# Mutating a minibinder against MshK

The target is the MSHA biogenesis protein MshK from Vibrionaceae.

Target sequence: MGGSGGGYTPSGSNTECRRLEFQANLNSPQAAIAALNVGDLLPVVLQQRVVTVLHNGSPIGSITGPRIQRLVSCIENGYSYEAEVVFVSGGTCAVMVRCDE

Starting binder: SKFKGYIFSEKQTADLARIFRIKAAEQGPYADPASIFVNAFKEMMKNNGIDIPLSDDDEYLLVDAFDDVYKSKKSVYDLSYADMREILRRFAAQ

Folding the sequences together gives this model.
Amino acid sequence: MGGSGGGYTPSGSNTECRRLEFQANLNSPQAAIAALNVGDLLPVVLQQRVVTVLHNGSPIGSITGPRIQRLVSCIENGYSYEAEVVFVSGGTCAVMVRCDE
Amino acid sequence: SKFKGYIFSEKQTADLARIFRIKAAEQGPYADPASIFVNAFKEMMKNNGIDIPLSDDDEYLLVDAFDDVYKSKKSVYDLSYADMREILRRFAAQ
């Protein structure tokens, strides 16, 4: 980082991306969440800079919030993430996002 | 960061702690604790008449400060007033 005083790297280190793990409610959940079960593992993808969770190839919700900047950076650097369903009821779906490896 | 060197008053810290605990109880066990804290911080700033927008970079730094302190906790309910003061101190040091 030329001229930076911090030595800080916003794209995250290899270790930081692999350790990035957090729980989140899906935003804009689709009706198809009713078919999900706790423990289901769903792909997390970037679609036009939106972190999107897929079920059978179709968007089922998105992930937002203050962790997204780091998550997007890590995905762009080649790390893969999955969403494990931890709660689904009444139109609400919560997932645990974690790095595949 | 626009908050580098900023000193949060005891009133601001107390407001933050109160708001955080309310939001944590409302959002339940599945919400991301860092997201709850950032939202509580924004509300505390608004309630204290501080109209400084929290940029994406500031949010990132605030989350990092939160995570550094929260990593030793088992739940949002273990986050003490002193812990929240330390989060703010770390945030302002960056």
């Amino acid at each position: 980082m030329g001229g930076s005083g911090g030595g800080y790297t916003p794209s995250g280190s290899n270790t930081e991306c692999r350790r990035l793990e957090f729980q989140a409610n899906l935003n804009s959940p689709q009706a198809a969440i009713a078919a999900l079960n706790v423990g289901d593992l769903l792909p997390v993808v970037l679609q036009q800079r939106v972190v999107t969770v897929l079920h059978n190839g179709s968007p089922i919700g998105s992930i937002t919030g203050p962790r997204i900047q780091r998550l997007v950076s890590c995905i762009e650097n080649g790390y893969s993430y999955e969403a494990e369903v931890v709660f689904v009821s009444g139109g609400t779906c919560a997932v645990m996002v974690r790095c595949d490896e | 960061s626009k908050f580098k060197g900023y000193i949060f008053s005891e009133k601001q810290t107390a407001d933050l702690a109160r708001i955080f605990r309310i939001k944590a109880a409302e959002q339940g066990p599945y919400a991301d604790p860092a997201s709850i804290f950032v939202n509580a911080f924004k509300e505390m700033m608004k309630n204290n008449g501080i109209d400084i927008p929290l940029s994406d970079d500031d949010e990132y730094l605030l989350v990092d400060a939160f995570d550094d302190v929260y990593k030793s906790k088992k739940s949002v309910y273990d986050l003490s007033y002193a812990d929240m003061r330390e989060i703010l101190r770390r945030f302002a040091a960056q």

Nothing here is measured: all structures and effects on binding are computational predictions.

## Round 1: p.Asp64Glu

Honestly, the p.Asp64Glu mutant looks like a wash in predicted binding. Asp64, in the binder's third helix, forms a salt bridge with target Arg70. Glutamate keeps the charge but is one methylene longer, and it makes no lasting contact with the target. Since the loss costs nothing evident, this bridge may be dispensable. The starting design remains the baseline.

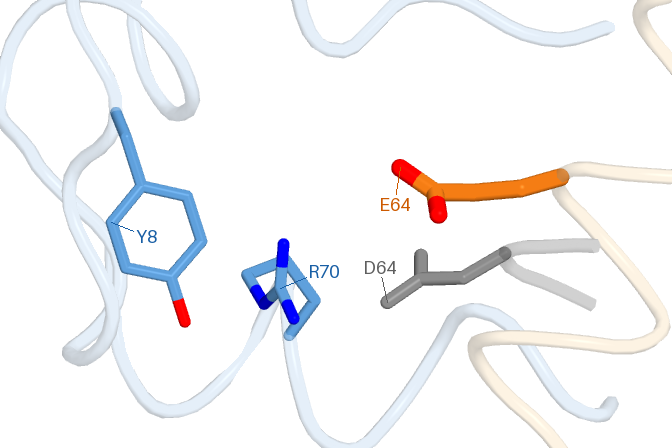
Close-up of p.Asp64Glu, with the old side chain in gray, the new one in orange and target Tyr8 and Arg70 in blue. The close-ups each come from a single predicted structure, whose polar contacts are dashed; some don't hold up in repeat predictions, and the text doesn't count them.

## Round 2: p.Ala31Tyr/p.Asp64Asn

It would seem that p.Ala31Tyr/p.Asp64Asn leaves predicted affinity lower. Binder loop residue Ala31 only grazes target Gln23 and Asn25, and tyrosine needs much more room. Asparagine at binder position 64 removes the charge that pairs with target Arg70. The mutant cannot be placed reliably on the target, and either mutation could be responsible. Neither is kept.

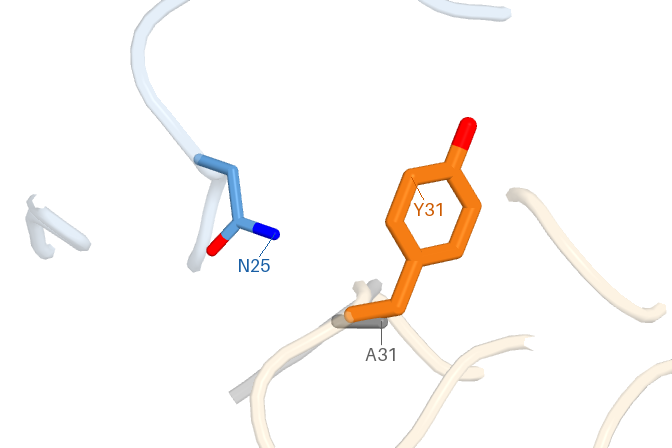
Binder p.Ala31Tyr beside target Asn25.

## Round 3: p.Ala25Lys/p.Tyr30His

The p.Ala25Lys/p.Tyr30His pair is expected to weaken binding. Ala25, in the binder's first helix, has no stable target contact. Binder loop residue Tyr30 makes a backbone hydrogen bond to target Gln23 and rests against Gln23, Val86, Phe87 and Ala94. A smaller, more polar histidine may cover this largely hydrophobic patch poorly, but the new contacts are uncertain and the lysine could contribute. The baseline stands.

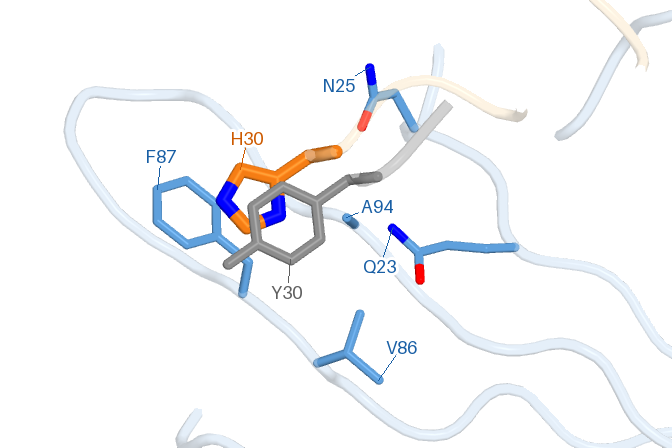
Binder p.Tyr30His with target Gln23, Val86, Phe87 and Ala94.

## Round 4: p.Tyr30Leu

The p.Tyr30Leu mutant looks like a step backward in modelled binding. This time binder Tyr30 changes alone, and no dependable binding arrangement emerges. Leucine is hydrophobic but lacks a flat ring, which suggests that the patch around target Phe87 needs a particular shape as well as nonpolar surface. Tyr30 stays.

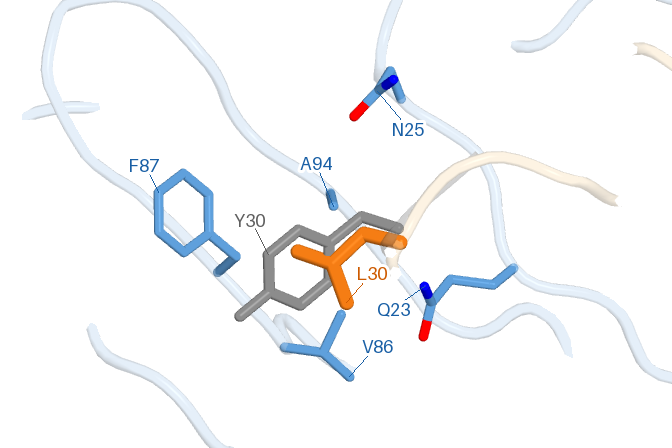
The p.Tyr30Leu variant laid onto the baseline pose, with target Gln23, Val86, Phe87 and Ala94.

## Round 5: p.Tyr30Glu/p.Asp67Pro

It would seem that p.Tyr30Glu/p.Asp67Pro lowers computed affinity. Glutamate puts a charge where binder Tyr30 meets the hydrophobic patch. Proline removes the salt bridge from binder Asp67 to target Arg67 and may also distort the third helix. Both are plausible causes, and the complex is too uncertain to show new contacts. The pair is dropped.

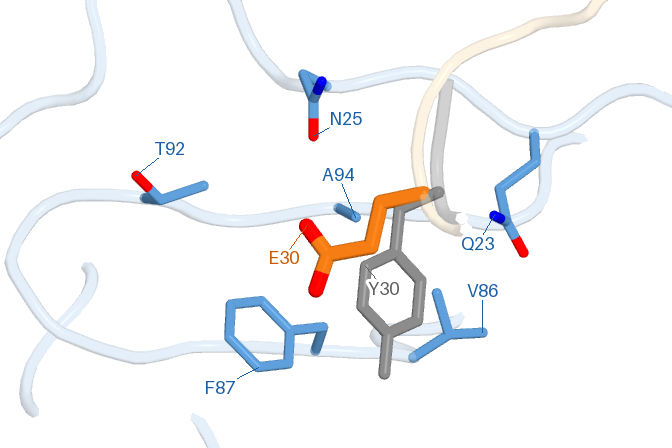
Binder p.Tyr30Glu overlaid on the baseline pose, with target Gln23, Val86, Phe87 and Ala94.

## Round 6: p.Ser35Glu/p.Tyr60Asp

The p.Ser35Glu/p.Tyr60Asp pair is expected to improve binding. In the binder's second helix, Glu35 lies against target Pro66, as serine does before it. In the third helix, Asp60 gives up tyrosine's hydrogen bond to target Arg70 but stays in contact with that residue. Added negative charge may suit a surface bearing Arg67 and Arg70, although no new salt bridge appears and neither mutation can be credited alone. Both enter the baseline.

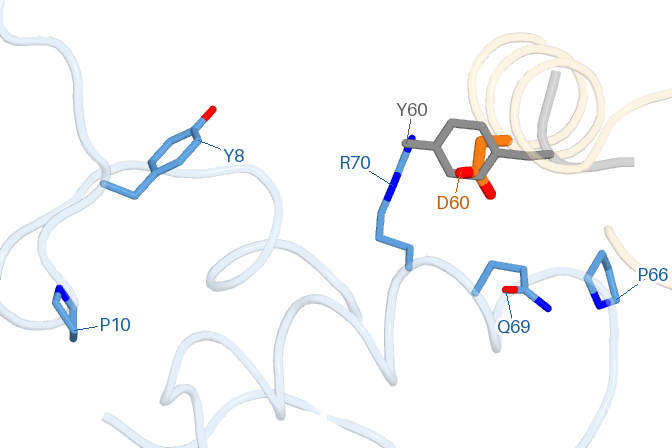
Binder p.Tyr60Asp with target Pro10, Pro66, Gln69 and Arg70.

## Round 7: p.Asp32Gln

Honestly, the p.Asp32Gln mutant looks like a large step backward in predicted binding. Binder loop residue Asp32 sits against target Arg67 and forms a salt bridge with it. Glutamine is longer and neutral, and the mutant has no reliable placement. A short acidic side chain appears important here, so Asp32 is retained.

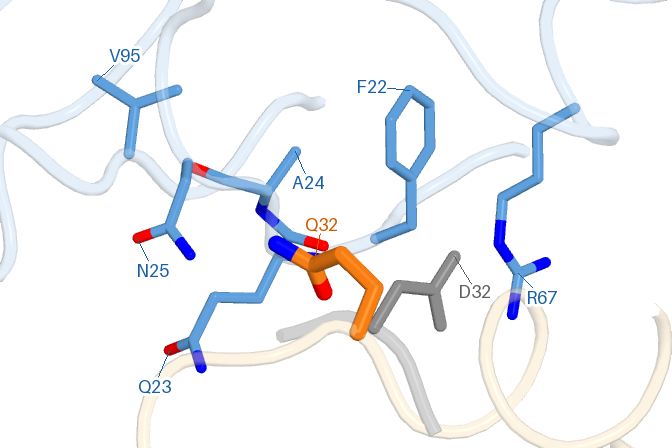
Binder p.Asp32Gln superimposed on the baseline pose, with target Phe22, Gln23, Ala24 and Arg67.

## Round 8: p.Asp67Asn

It would seem that p.Asp67Asn leaves predicted affinity far lower. Asparagine is close to aspartate in size and shape, but cannot reproduce the salt bridge between binder Asp67 and target Arg67. The binding mode becomes uncertain after this small change, pointing to the charge as the likely requirement. The baseline is unchanged.

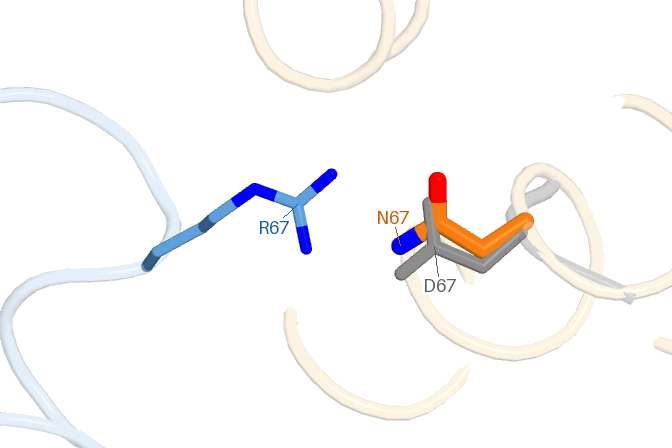
The p.Asp67Asn variant laid onto the baseline pose, beside target Arg67.

## Round 9: p.Asp32Lys/p.Glu59Leu

The p.Asp32Lys/p.Glu59Leu pair is expected to weaken binding sharply. Lysine replaces an acidic partner of target Arg67 with a like charge, while binder Glu59, in the third helix, only brushes target Pro66 before the change. No trustworthy complex results. Charge reversal is the likelier cause given round 7, though it is not isolated here. Both mutations are discarded.

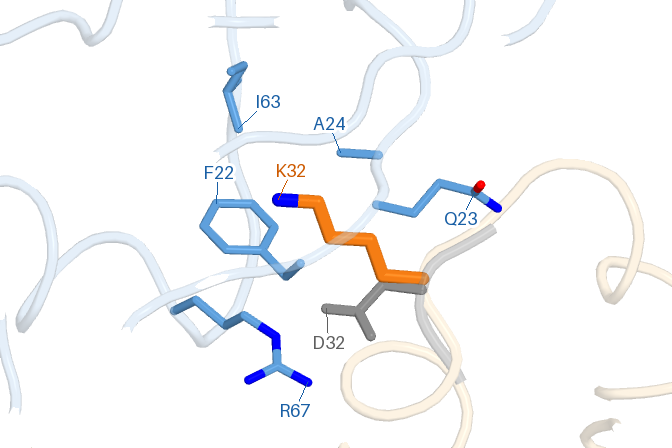
Binder p.Asp32Lys overlaid on the baseline pose, with target Phe22, Gln23, Ile63 and Arg67.

## Round 10: p.Tyr30Ile/p.Glu59Leu

The p.Tyr30Ile/p.Glu59Leu mutant looks like a setback for computed affinity. Binder Ile30 keeps the backbone hydrogen bond to target Gln23 and the contact with Phe87, but touches Asn25 in place of Ala94. Binder Leu59 now presses against target Pro66. Elsewhere, binder Asp32 loses its packing against target Arg67. An altered loop fit may outweigh the added contact, though the two effects cannot be separated. The baseline holds.

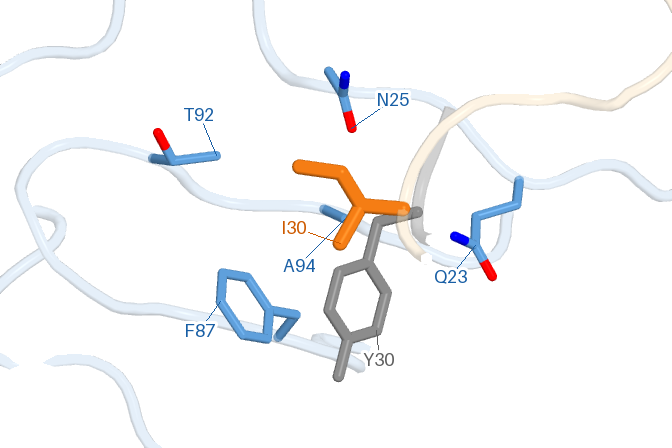
Binder p.Tyr30Ile with target Gln23, Asn25, Phe87 and Ala94.

## Round 11: p.Glu35Tyr

It would seem that p.Glu35Tyr leaves modelled affinity much lower. Binder Glu35 meets Pro66 in a target loop, whereas the tyrosine variant has no well-defined position on the target. A bulky, rigid ring may not fit where serine and glutamate both can. Glu35 stays.

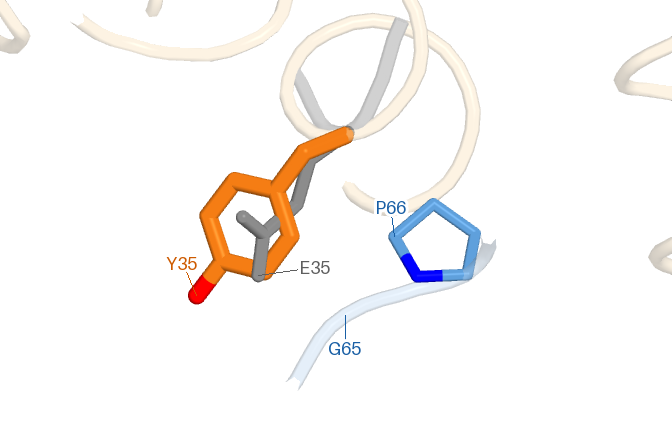
Binder p.Glu35Tyr beside target Gly65 and Pro66.

## Round 12: p.Tyr30Trp/p.Ala34Leu

The p.Tyr30Trp/p.Ala34Leu pair is expected to weaken binding greatly. Both mutations add bulk, one where binder Tyr30 meets target Phe87 and Ala94, the other where Ala34, in the binder's second helix, skims target Arg67. Crowding at either site is possible, but the mutant's placement is too doubtful to tell. Neither is carried forward.

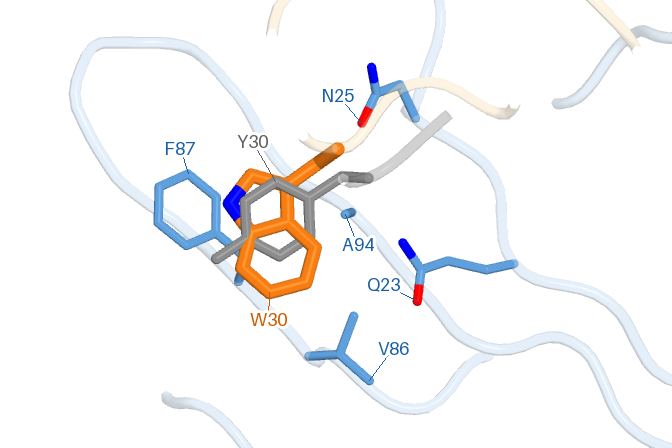
Binder p.Tyr30Trp with target Gln23, Val86, Phe87 and Ala94.

## Round 13: p.Asp56Tyr

Honestly, the p.Asp56Tyr mutant looks like an improvement in predicted binding. Position 56, in the binder's third helix, contacts target Gln69 both before and after. With the partner unchanged, the gain may come from offering more nonpolar surface, or from no longer shielding a charge from water against a neutral residue. Tyr56 joins the baseline.

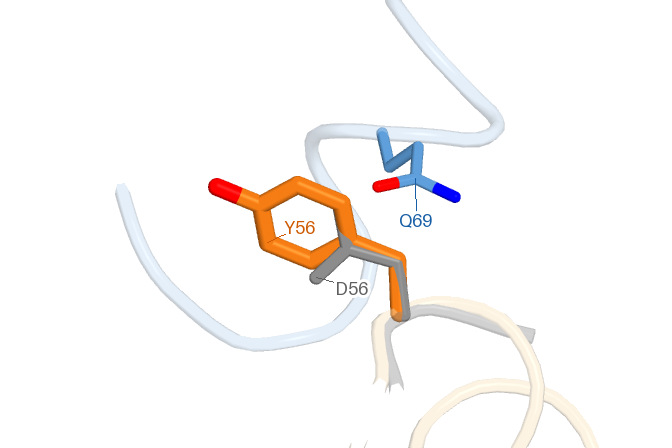
Binder p.Asp56Tyr beside target Gln69.

## Round 14: p.Glu59Thr

It would seem that p.Glu59Thr leaves predicted affinity higher. Binder Glu59 makes only glancing contact with target Pro66, while Thr59 settles against it. Threonine's compact, methyl-bearing side chain plausibly suits the nonpolar proline ring. Leucine also reaches this ring in round 10, but its effect there is mixed with that of a second mutation. Thr59 is added to the baseline.

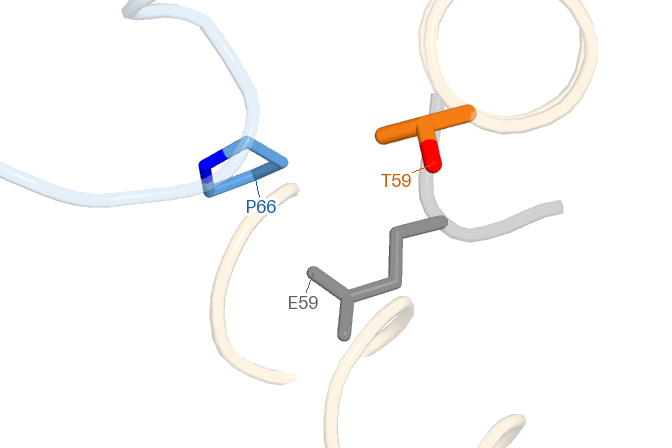
Binder p.Glu59Thr beside target Pro66.

## Round 15: p.Glu35Ile

The p.Glu35Ile mutation is expected to weaken binding severely. Isoleucine might seem a natural replacement for binder Glu35 against target Pro66, yet it yields no credible binding arrangement. Branching close to the backbone may crowd the target loop, or the site may need a polar group. The baseline keeps glutamate.

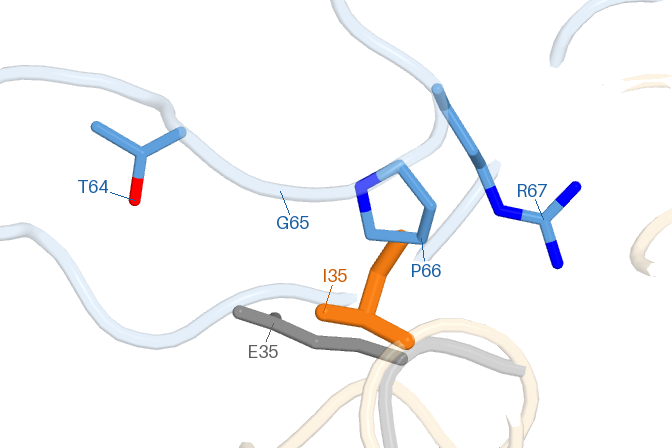
Binder p.Glu35Ile superimposed on the baseline pose, with target Thr64, Gly65, Pro66 and Arg67.

## Round 16: p.Tyr56Val

The p.Tyr56Val mutant looks like a wash in computed affinity. Binder Val56 leans on target Gln69 just as tyrosine does. An aromatic ring therefore seems unnecessary, consistent with a preference for an uncharged side chain with some nonpolar surface. Tyr56 remains in the baseline.

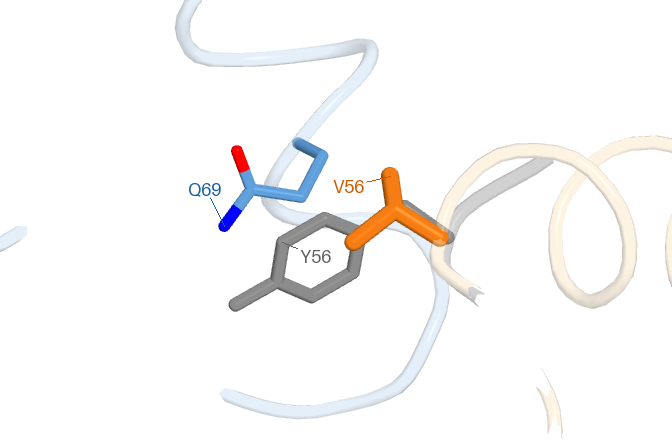
Binder p.Tyr56Val beside target Gln69.

## Round 17: p.Glu35Val/p.Leu61Phe

It would seem that p.Glu35Val/p.Leu61Phe leaves predicted affinity far lower. Valine, branched like isoleucine, replaces binder Glu35 next to target Pro66. Leu61, in the binder's third helix, has no persistent target contact, though phenylalanine could disturb the binder's own packing. The new contacts are unresolved. The result echoes round 15 without isolating valine, and the pair is dropped.

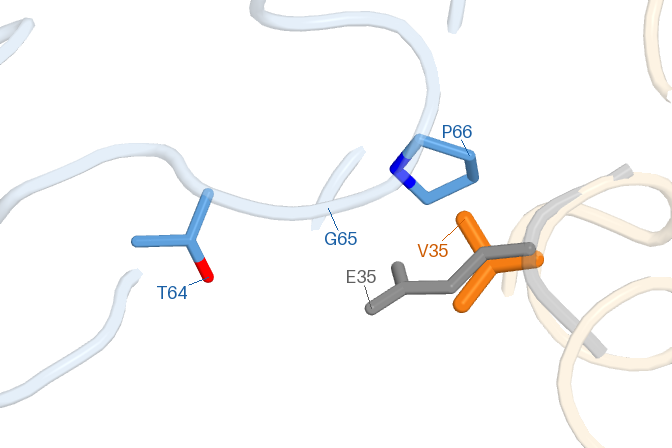
Binder p.Glu35Val with target Thr64, Gly65 and Pro66.

## Round 18: p.Val63Ser

The p.Val63Ser mutation is expected to weaken binding drastically. Val63, in the binder's third helix, nestles against both Pro66 and Arg67 of the target. With the smaller, polar serine, the binder finds no convincing position. Valine probably supplies hydrophobic packing that the nearby salt bridges cannot replace, and it is retained.

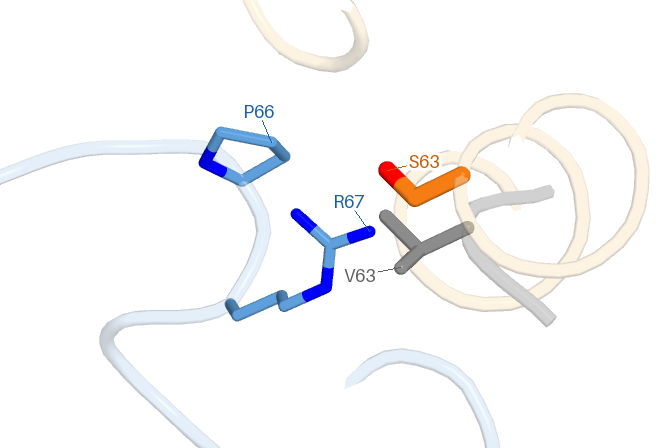
Binder p.Val63Ser with target Pro66 and Arg67.

## Round 19: p.Glu35Gln/p.Gln94Ile

Honestly, the p.Glu35Gln/p.Gln94Ile mutant looks like a major step backward in predicted binding. Glutamine preserves the length of binder Glu35, which touches target Pro66, but removes its charge. The binder's terminal Gln94 scarcely reaches target Gly7. The lost charge is a plausible cause, but the complex is uncertain, neutral serine also contacts Pro66 in the starting design, and Ile94 may contribute. Neither mutation is kept.

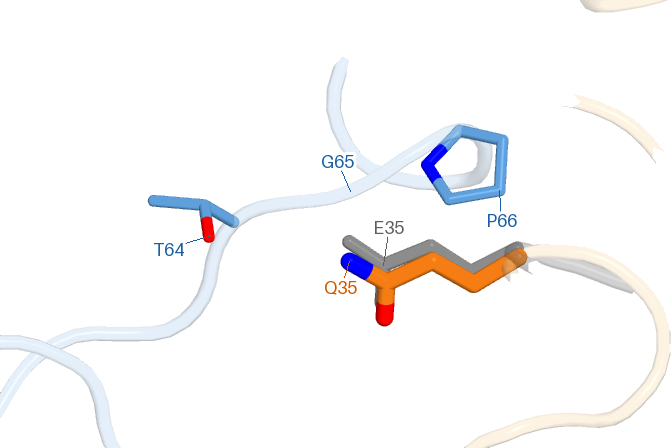
Binder p.Glu35Gln with target Thr64, Gly65 and Pro66.

## Final design: p.Ser35Glu/p.Asp56Tyr/p.Glu59Thr/p.Tyr60Asp

The best design in the series is the baseline set in round 14. It ranks far above the start in predicted binding, and its interface is modelled with confidence.

Final binder: SKFKGYIFSEKQTADLARIFRIKAAEQGPYADPAEIFVNAFKEMMKNNGIDIPLSYDDTDLLVDAFDDVYKSKKSVYDLSYADMREILRRFAAQ

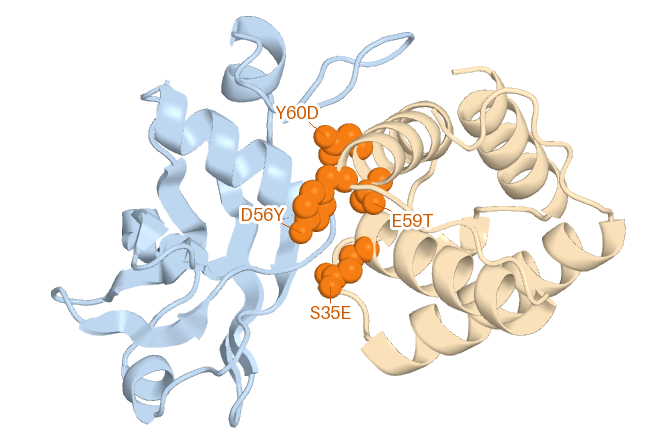
The whole final complex, with the target in pale blue, the binder in pale orange and side chains that differ from the start as orange spheres.

## What MshK wants from a binder

The predictions favor a binder that meets target Arg67 with two acidic side chains, Asp32 and Asp67. Replacing either with a neutral amide carries a large predicted cost. Near target Arg70, binder Asp60 contacts both that arginine and target Pro10, while binder Asp64 supplies a salt bridge that appears less essential.

Around target Pro66, the predictions favor close packing from binder Glu35, Val38, Thr59 and Val63. Position 63 appears to need hydrophobic bulk, and position 59 does better with threonine than with glutamate; Val38 is untested. Glutamate is the best-supported choice at position 35, although its gain is shared with Asp60. Against target Gln69, binder position 56 does about equally well with tyrosine or valine.

On the target's strands, the favored contact is binder Tyr30 lying against Gln23, Phe87 and Ala94, with binder Pro29 and Tyr30 making backbone hydrogen bonds to target Gln23. Every variant that replaces this tyrosine ranks lower, though only leucine is tested alone.

The predictions thus argue against giving up Tyr30, removing the negative charge at binder position 32 or 67, shrinking Val63 to a polar residue, or placing an aromatic or beta-branched side chain at position 35.